# A helical minibinder against the RuvABC endonuclease subunit

## The starting design

The starting design is an 85-residue minibinder that lays two helices against the endonuclease subunit of the Holliday junction resolvasome RuvABC from Hyphomicrobiales. Nothing here is measured experimentally: all structures and effects on binding are computational predictions.

Target sequence: MPVILGLDIATVTGFALYDTDASLSSIKTGLIKAEGNDAEQKAASIAMQMVKLITSTKDSEGRIGIDFIALEQPMRNVVSFKKTRQTLAGPVEENTINPNALQLSSLSGAVVGIIAAYRLPWVTIPSSTWRKHFLGMGRSPGFDRAAWKRVAVERCRALRITVKNADAAEAVGIAMAAEASQEFRYLKVGRAAA

Starting binder sequence: HSREEDRKENREVIPILKGDLKTLLKFRKENIEFIAFLIAMLKSGKPGKEERKQIEKSLEEVIKVLIVVLEDINDYISDIEMYMQ

Predicted complex (target, then binder):
């Protein structure tokens, strides 16, 4: 009965709908493409697509078909530097941040904002945690991002889970790791009483 | 999903990734130019002792950011290559 939505938030966001009472081959995956000319427009785009995804799961009684949501924990340490910009009022010192980090922060905030507005319970899961659960290893010296994506795809194939690409495969890993979380276990105890 | 539908979806992702990559490449270029400016100031001999310390701190900080940006650029390139079949 409990359905977990796993999300790998980025400009191209992978998602996985994992019905914990069904076979792994029934996991549904897809992508959300954040469109726009800047971080704010992309955040608005992903927010609207999150609403569409959530509402698309409604049953005949209008109940949302997602019981729990899992996100990869965002990077907590963002570096910046100061750079002087000339203005009509003279020089102004500004913090300069990696534009990718700024964009990911905006996307994550937009997604969590939607989840909270729907009052859906959720958790963040560190990358090492879901990788250990899904892949059997949470860290591997020398692995770059492409290597991690490749092994996630291979793991989905071994489990007979259909994925379109590597971002969807990582979303599956996040959703499956969420099943072991304390937050989800607590939710299952409460729903069993219902 | 057929292989053709998967390839179509992957091709639709590539322009989105290229847009993000273009932003990172522009950021890299602008801040390599900033590094060159800071180095020229240090070489000029004009900055005093405290100014040199501030410039050296700024140089360290921008380099730390650019290391992450270079990793992100590589990640976008690898993703684009993965989706081009």
């Amino acid at each position: 009965m409990p359905v977990i939505l796993g999300l790998d938030i980025a400009t191209v966001t992978g998602f996985a709908l994992y019905d914990t009472d069904a076979s792994l081959s029934s996991i549904k995956t897809g992508l959300i493409k954040a469109e726009g000319n800047d971080a704010e427009q992309k955040a608005a785009s992903i927010a609207m697509q999150m609403v569409k995804l959530i509402t698309s799961t409604k049953d005949s009684e209008g109940r949302i078909g997602i019981d729990f949501i899992a996100l990869e924990q965002p990077m907590r340490n963002v570096v910046s530097f100061k750079k002087t910009r000339q203005t009509l009022a003279g020089p102004v010192e500004e913090n300069t941040i990696n534009p990718n980090a700024l964009q990911l922060s905006s996307l994550s905030g937009a997604v969590v904002g939607i989840i909270a507005a729907y009052r859906l319970p959720w958790v963040t899961i560190p990358s090492s945690t879901w990788r250990k659960h899904f892949l059997g290893m949470g860290r591997s010296p020398g692995f770059d991002r492409a290597a991690w994506k490749r092994v996630a795809v291979e793991r989905c194939r071994a489990l007979r889970i259909t994925v379109k690409n590597a971002d969807a495969a990582e979303a599956v890993g996040i959703a499956m790791a969420a099943e072991a979380s304390q937050e989800f276990r607590y939710l299952k105890v409460g729903r069993a009483a219902a | 999903h057929s292989r053709e539908e998967d390839r179509k979806e992957n091709r639709e992702v590539i322009p989105i990734l290229k847009g993000d990559l273009k932003t990172l490449l522009k950021f890299r270029k602008e801040n390599i130019e900033f590094i060159a400016f800071l180095i020229a100031m240090l070489k000029s001999g004009k900055p005093g002792k405290e100014e040199r310390k501030q410039i050296e701190k700024s140089l360290e900080e921008v380099i730390k950011v650019l290391i992450v940006v270079l990793e992100d650029i590589n990640d976008y390139i690898s993703d684009i290559e993965m989706y081009m079949q």

The binder's first helix runs past target Lys164, Lys33 and Thr11, then crosses the loop holding target Pro99 to reach the strand bearing target Phe81 and Lys83. The second helix returns from that strand, past target Asn98 and Asn100, to target Arg145, Lys149 and Asp167. Each step makes substitutions in the binder and is compared with the running best, initially this design.

## The surface around target Phe81 and Pro99

Step 1 makes p.Phe34Tyr, adding a hydroxyl to a ring that rests on target Phe81 and Lys83. The change is predicted to be neutral and is not kept. The tyrosine holds the same contacts, while binder Phe27 loses target Phe81, binder Val65 loses target Asn98, and binder Asn31 loses its hydrogen bond to target Lys83. The hydroxyl appears to add little in this setting.

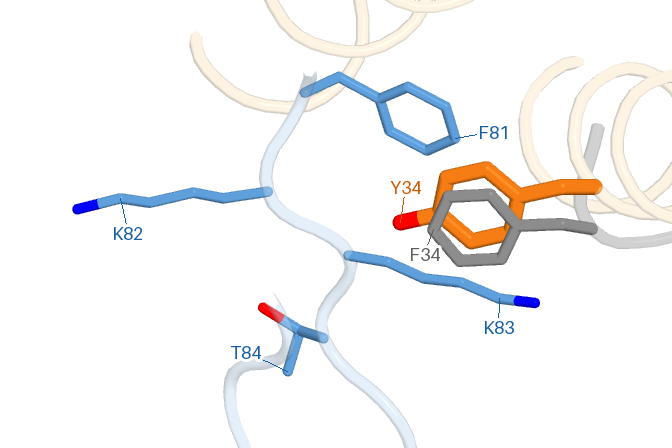
Close-up of p.Phe34Tyr beside target Phe81 and Lys83, with the old side chain in gray, the new one in orange and target residues in blue. These views use one predicted model apiece and draw its polar contacts as dashes; only those that persist from model to model count as bonds in the text.

Step 2, p.Phe27Leu, replaces a ring lodged among target Phe81, Thr96, Ile97, Asn98 and Pro99. The result is a large predicted loss, and the variant cannot be placed reliably on the target. Leucine is hydrophobic but smaller and branched, so this site probably depends on the size and flat shape of the phenyl ring.

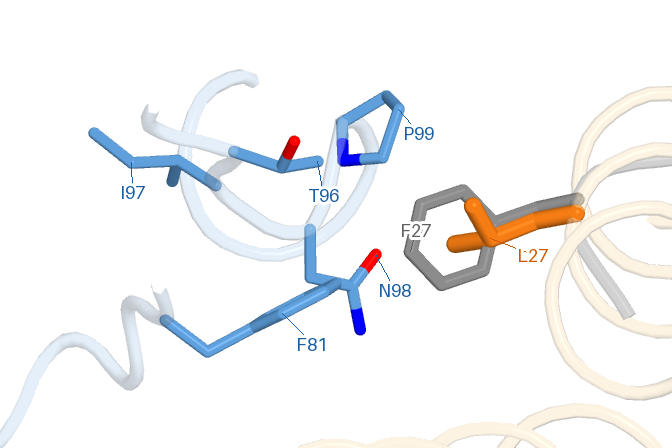
Close-up of p.Phe27Leu with target Phe81 and Thr96 to Pro99.

Step 3 combines p.Phe27Trp, p.Glu30Gln, p.Val62Ile and p.Tyr76Ser. Alongside the Phe27 contacts, binder Glu30 grazes target Lys83, binder Val62 lies against target Phe81, and binder Tyr76 hydrogen-bonds to target Asn100. The set is predicted to be strongly deleterious, leaving no dependable binding geometry. Tryptophan may be too bulky for its site, although no single substitution can be blamed.

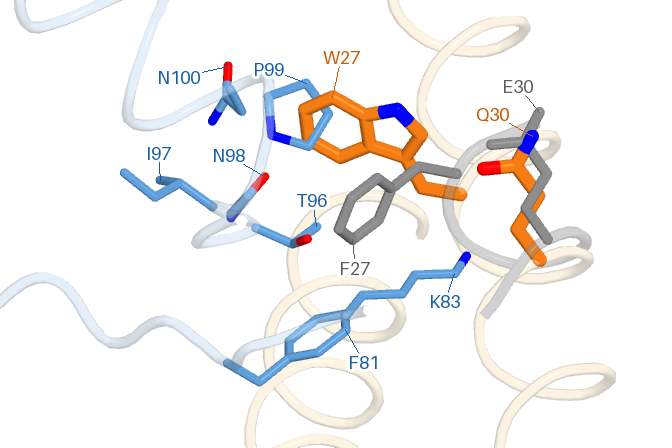
p.Phe27Trp and p.Glu30Gln near target Phe81, Lys83 and Pro99, superposed on the earlier design's pose.

Step 4 introduces p.Glu30Met, p.Asn31Pro, p.Phe34Tyr and p.Tyr76Phe. Binder Asn31 touches target Phe81 and hydrogen-bonds to target Lys83, and the other residues sit as described above. This variant is a far poorer predicted binder, with an uncertain placement. Proline lacks the backbone NH that a helix needs, making it a plausible but unproven cause.

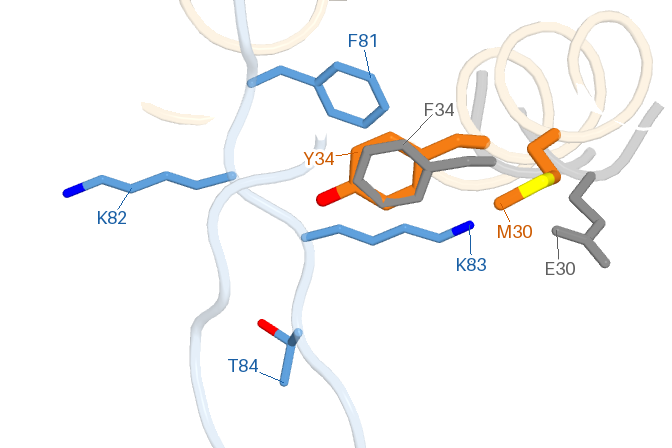
p.Phe34Tyr and p.Glu30Met beside target Phe81 to Thr84, superposed on the earlier design's pose.

Step 5 joins p.Phe27Trp with p.Glu12Ile, p.Asp72Glu and p.Asp79Tyr. Binder Glu12 forms a salt bridge with target Lys33, binder Asp72 hydrogen-bonds to target Asn98 and Asn100, and binder Asp79 pairs with target Arg145 and Lys149. A large loss is predicted, and no credible complex emerges. Removing acids from a basic surface may compound any crowding by the tryptophan.

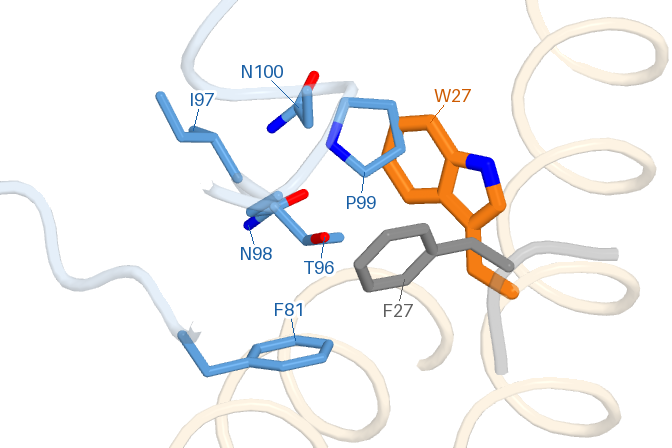
p.Phe27Trp among target Phe81 and Thr96 to Asn100, superposed on the earlier design's pose.

## The end of the interface near target Lys33 and Asn165

Step 6 makes p.Met82Asn and p.Tyr83His. Binder Met82 leans on target Lys149, while binder Tyr83 contacts target Asn165 and hydrogen-bonds to target Asp167. The pair is predicted to be highly deleterious, and the binding mode is unresolved. Asparagine offers less nonpolar surface than methionine and histidine has a shorter reach than tyrosine, so either could loosen this end of the helix.

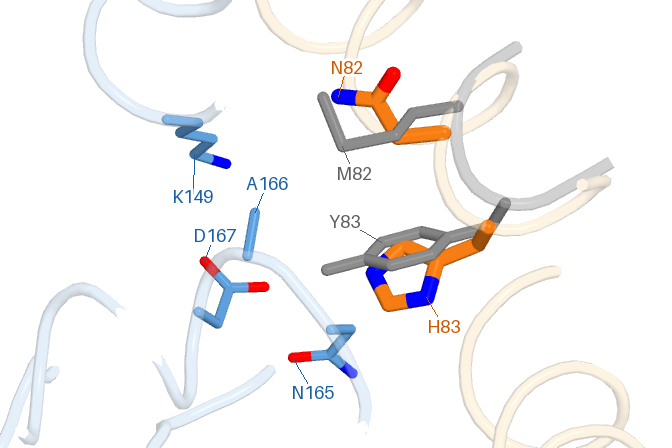
p.Met82Asn and p.Tyr83His near target Lys149, Asn165 and Asp167, superposed on the earlier design's pose.

Step 7 comprises p.Glu9Ala, p.Glu12Lys, p.Leu17Gln and p.Val68Ile. Binder Glu9 touches target Leu31 and pairs with target Lys164, as binder Glu12 does with target Lys33. Binder Leu17 and Val68 only skim target Val12 and Asn98, respectively. The outcome is a large predicted loss, without a trustworthy docked structure. Removing one acid and reversing the charge of another, both facing lysines, is a likely contributor.

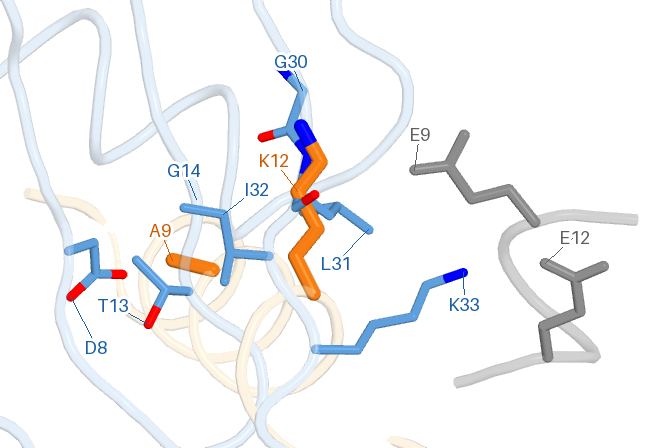
p.Glu9Ala and p.Glu12Lys near target Leu31 and Lys33, superposed on the earlier design's pose.

## The strand from target Phe81 to Thr84

Step 8 pairs p.Lys18Glu with p.Glu61Asp. Binder Lys18 has no persistent target contact, and binder Glu61 rests against target Phe81. The variant is a better predicted binder and becomes the running best. Binder Glu18 still makes no lasting contact and Asp61 stays on target Phe81, while some packing on target Thr11, Asn98 and Lys164 lapses. The contacts do not explain the gain, although added negative charge may suit this basic surface.

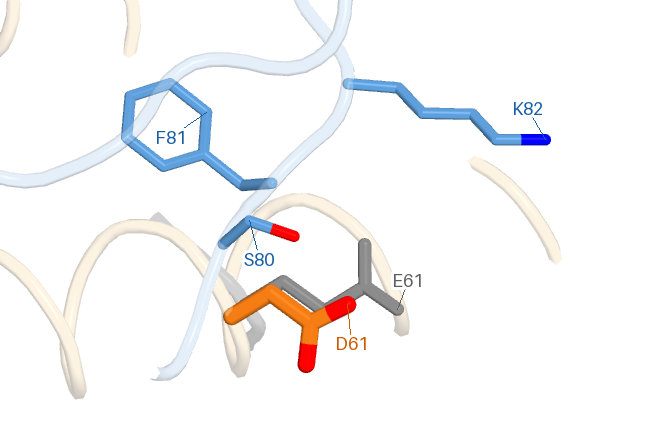
Close-up of p.Glu61Asp beside target Ser80, Phe81 and Lys82.

Step 9, p.Ser58Asn, alters a residue with no regular target partner. It is predicted to be beneficial and is carried forward. Binder Asn58 lies against target Lys82 and hydrogen-bonds to its backbone, and binder His1 regains its packing on target Lys164. The neutral amide seems to have the reach and bonding geometry to engage the strand.

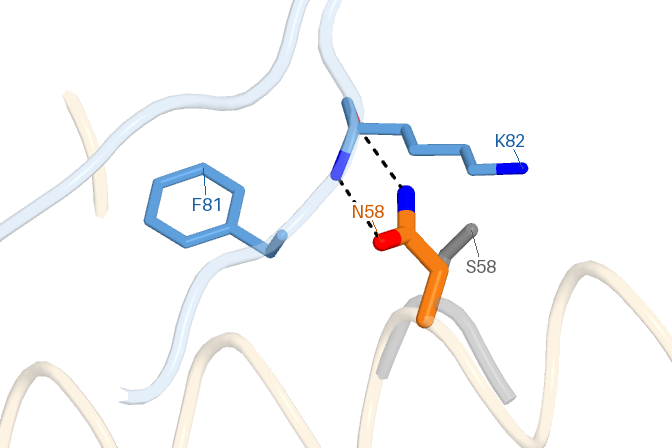
Close-up of p.Ser58Asn with target Phe81 and Lys82.

Step 10 combines p.Pro15Ala, p.Phe34Tyr, p.Val62Leu and p.Tyr76Lys. Binder Pro15 has no stable target contact, Phe34 sits on target Phe81 and Lys83, Val62 on target Phe81, and Tyr76 bonds to target Asn100. The set gives a predicted gain and becomes the running best. Binder Tyr34 leaves target Phe81, keeps target Lys83 and hydrogen-bonds to the backbone of target Thr84. Binder Leu62 remains on target Phe81, while Lys76 only brushes target Thr11 and Asn100. Binder Glu9 shifts its salt bridge to target Lys33, and binder Asp6 pairs with target Lys164. The new backbone bond may help, as may the helix-favoring Ala15, but credit cannot be assigned, especially as p.Phe34Tyr alone is predicted to be neutral in step 1.

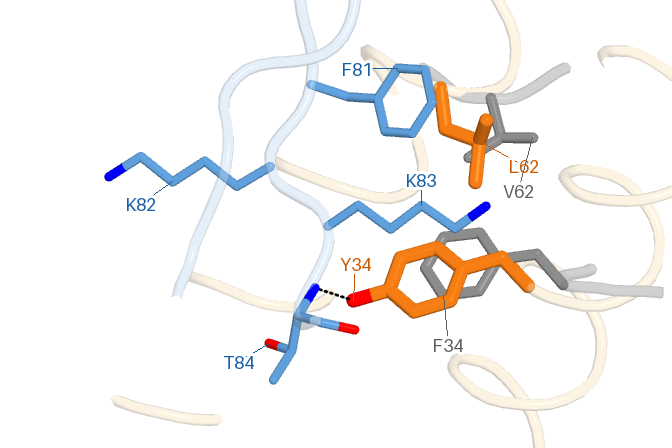
Close-up of p.Phe34Tyr and p.Val62Leu along target Phe81 to Thr84.

Step 11 makes p.Asn31Trp, where the asparagine touches target Phe81 and hydrogen-bonds to target Lys83. It is predicted to be deleterious and is discarded. The tryptophan contacts target Phe81 but lacks that bond. Binder Phe27 also loses target Phe81 and Thr96, and binder Asn58 loses its backbone bond, suggesting that the large ring disturbs its neighbors.

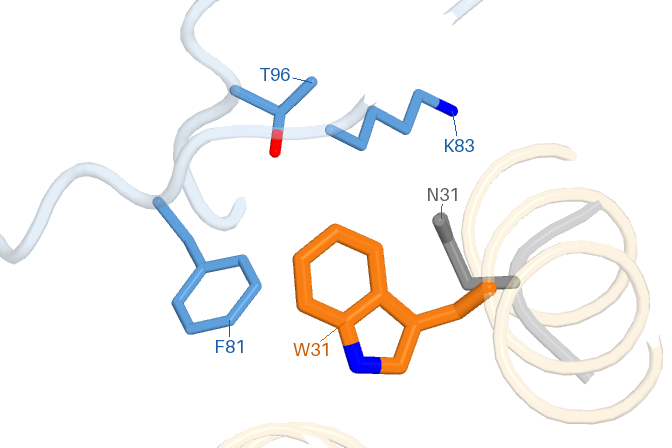
Close-up of p.Asn31Trp with target Phe81, Lys83 and Thr96.

## The hydrophobic center and its polar flanks

Step 12 introduces p.Ile16Phe, p.Phe27Leu, p.Glu30Ala and p.Met82Ile. Binder Ile16 nestles against target Thr11, Val12 and Lys33, and binder Met82 against target Ala146 and Lys149. Binder Phe27 occupies its site between target Phe81 and Pro99, and Glu30 grazes target Lys83. The variant is a much poorer predicted binder, with no reliable placement. Given step 2, p.Phe27Leu could be sufficient, so little is learned about the others.

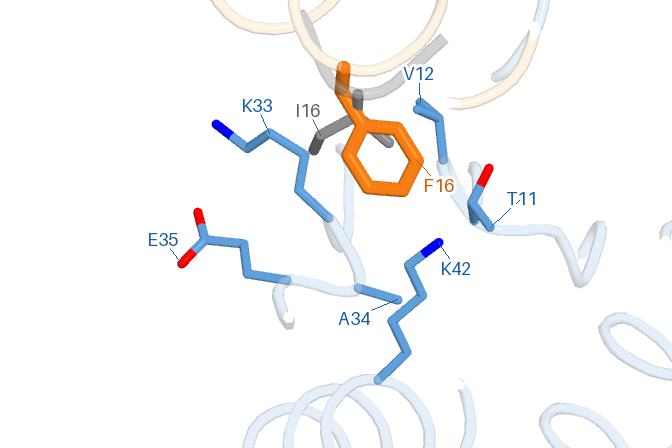
p.Ile16Phe near target Thr11, Val12 and Lys33, superposed on the earlier design's pose.

Step 13 makes p.Phe27Ala, p.Asn58Asp, p.Asp61Glu and p.Leu62Val. Binder Asn58 bonds to the target Lys82 backbone, and the other three all contact target Phe81. A large predicted loss follows. Binder Ala27 retains only target Pro99, Asp58 and Glu61 make marginal contact, and Val62 stays on target Phe81. Emptying the phenylalanine site and losing the backbone bond probably both matter.

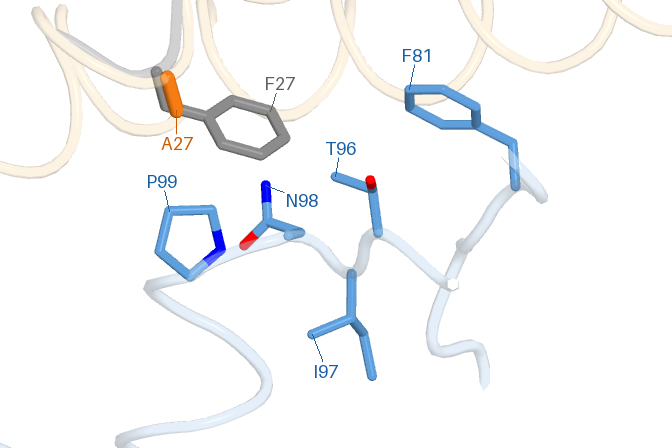
Close-up of p.Phe27Ala with target Phe81 and Thr96 to Pro99.

Step 14, p.Asn58Glu, changes only the residue bonded to the target Lys82 backbone. It yields a predicted loss, and the asparagine stays. Binder Glu58 merely skims target Phe81 and Lys82, and binder His1 loses its hydrogen bond to target Lys164. Neither acid tried at position 58 keeps the backbone bond, which suggests a need for the amide's hydrogen-bond donor.

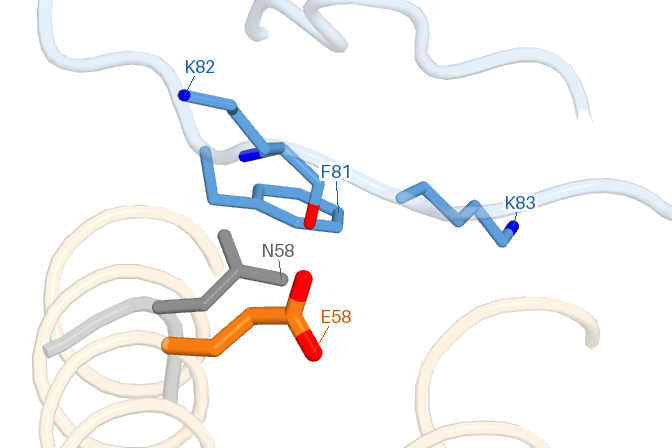
Close-up of p.Asn58Glu beside target Phe81, Lys82 and Lys83.

Step 15 combines p.Asp20Arg, p.Phe27Glu, p.Tyr34Glu and p.Tyr83His. Binder Asp20 hydrogen-bonds to target Thr11 and Gln103 and pairs with target Lys42. The three rings engage the target Pro99 site, the Lys83 strand and the Asp167 region, respectively. The set is predicted to be strongly deleterious, and its position on the target is indeterminate. Arginine facing a lysine and glutamate in a largely nonpolar site are both plausible causes.

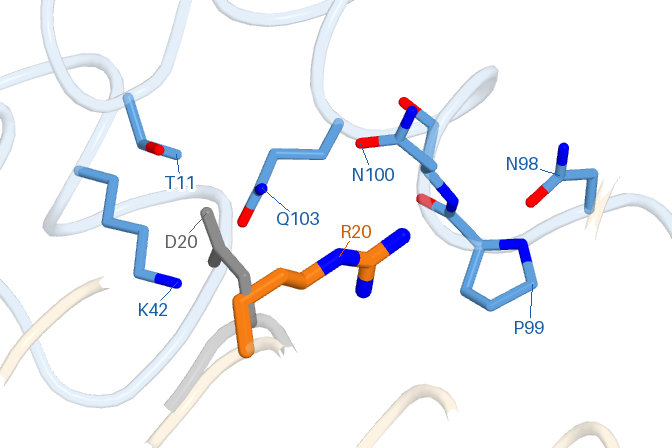
p.Asp20Arg near target Thr11, Lys42 and Gln103, superposed on the earlier design's pose.

Step 16 comprises p.Glu9Tyr, p.Val13Ala, p.Leu17Val and p.Asp61Glu. Binder Glu9 touches target Leu31 and pairs with target Lys33, binder Val13 and Leu17 cover target Val12, and binder Asp61 meets target Phe81. The predicted loss is large. Binder Tyr9 lies on target Leu31 and Lys33 without a salt bridge, and the other new residues hardly reach the target. Binder Asn31 and Asn58 lose their hydrogen bonds, and binder Asp79 sits near the like charge of target Asp167. Thinner packing on target Val12 may let the whole binder shift.

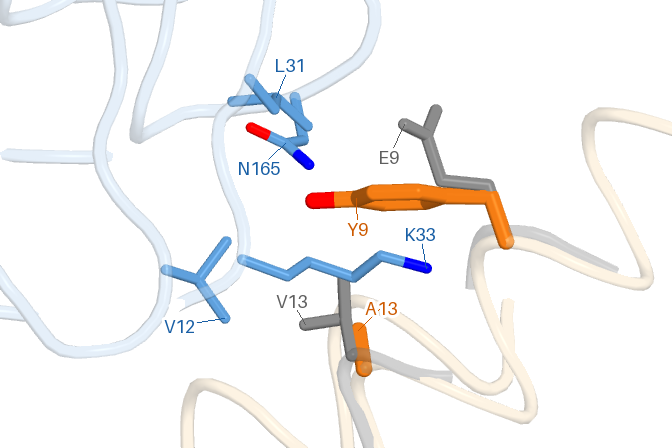
Close-up of p.Glu9Tyr and p.Val13Ala with target Val12, Leu31 and Lys33.

Step 17 makes p.Phe27Gly, p.Asn31Leu, p.Tyr34Glu and p.Asn58Glu, replacing the ring beside target Pro99 and the residues that hydrogen-bond to target Lys83, Thr84 and Lys82. The variant is a far poorer predicted binder. Binder Gly27 and Glu58 make no sustained contact, while Leu31 and Glu34 only graze target Thr96 and Lys83, respectively. Packing and hydrogen bonding disappear together, which probably releases this end of the interface.

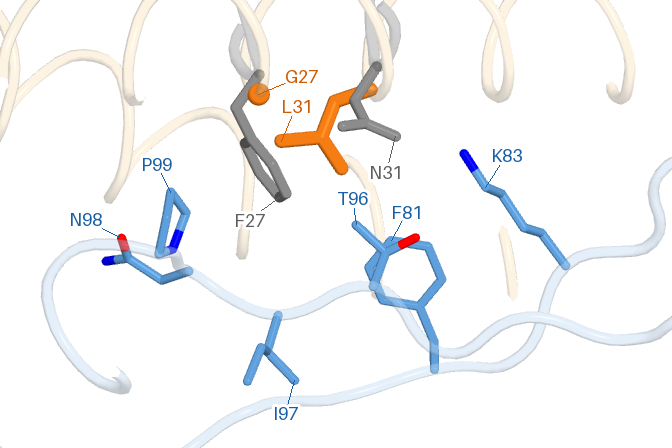
Close-up of p.Phe27Gly and p.Asn31Leu with target Phe81, Lys83, Thr96 and Pro99.

Step 18 pairs p.Asp20Gln with p.Asp79Leu. Binder Asp20 engages target Thr11, Lys42 and Gln103, and binder Asp79 bridges target Arg145 and Lys149. The pair is predicted to be highly deleterious, with no convincing bound arrangement. Neither replacement can form a salt bridge, so charge pairing probably matters at one or both sites.

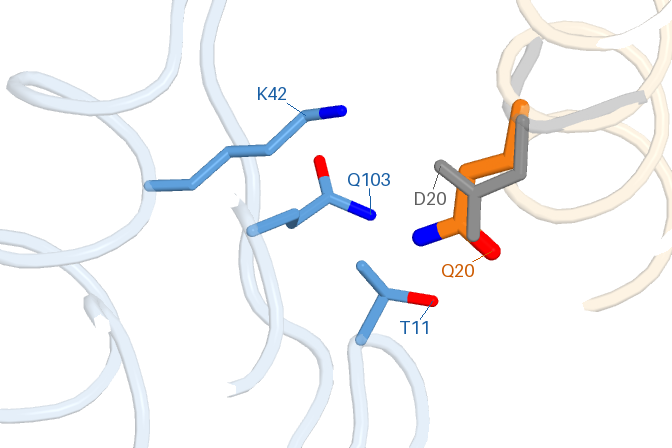
p.Asp20Gln near target Thr11, Lys42 and Gln103, superposed on the earlier design's pose.

## The final design

The best design overall is that of step 10, carrying p.Pro15Ala, p.Lys18Glu, p.Phe34Tyr, p.Ser58Asn, p.Glu61Asp, p.Val62Leu and p.Tyr76Lys. It is a far better predicted binder than the starting design, and its interface is modelled with confidence.

Final binder sequence: HSREEDRKENREVIAILEGDLKTLLKFRKENIEYIAFLIAMLKSGKPGKEERKQIEKNLEDLIKVLIVVLEDINDKISDIEMYMQ

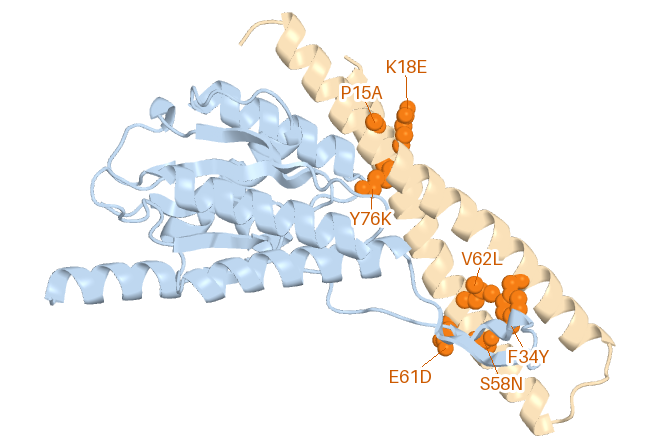
The whole final complex, with the target in pale blue, the binder in pale orange and side chains that differ from the start as orange spheres.

## What the target wants from a binder

The predictions favor phenylalanine at binder position 27, between target Phe81 and the loop from Thr96 to Pro99. Every variant replacing it shows a large predicted loss, although only leucine is tested alone. Along the target strand they favor neutral hydrogen-bonding side chains, with asparagine at binder positions 31 and 58 each supported by single substitutions. Binder Tyr34, Asp61 and Leu62 also fit here, but their individual benefit is unestablished.

Elsewhere the evidence comes from combined substitutions. It favors acids at binder positions 9 and 12 facing target Lys33, at 20 facing target Lys42, and at 79 facing target Arg145 and Lys149. It also favors keeping binder Val13, Ile16 and Leu17 over target Val12, and binder Met82 and Tyr83 at the end of the second helix. The predictions argue against shrinking or enlarging binder Phe27, adding bulk at position 31, placing an acid at 58, introducing proline within a helix, and neutralizing or reversing the acids that meet the target's basic residues.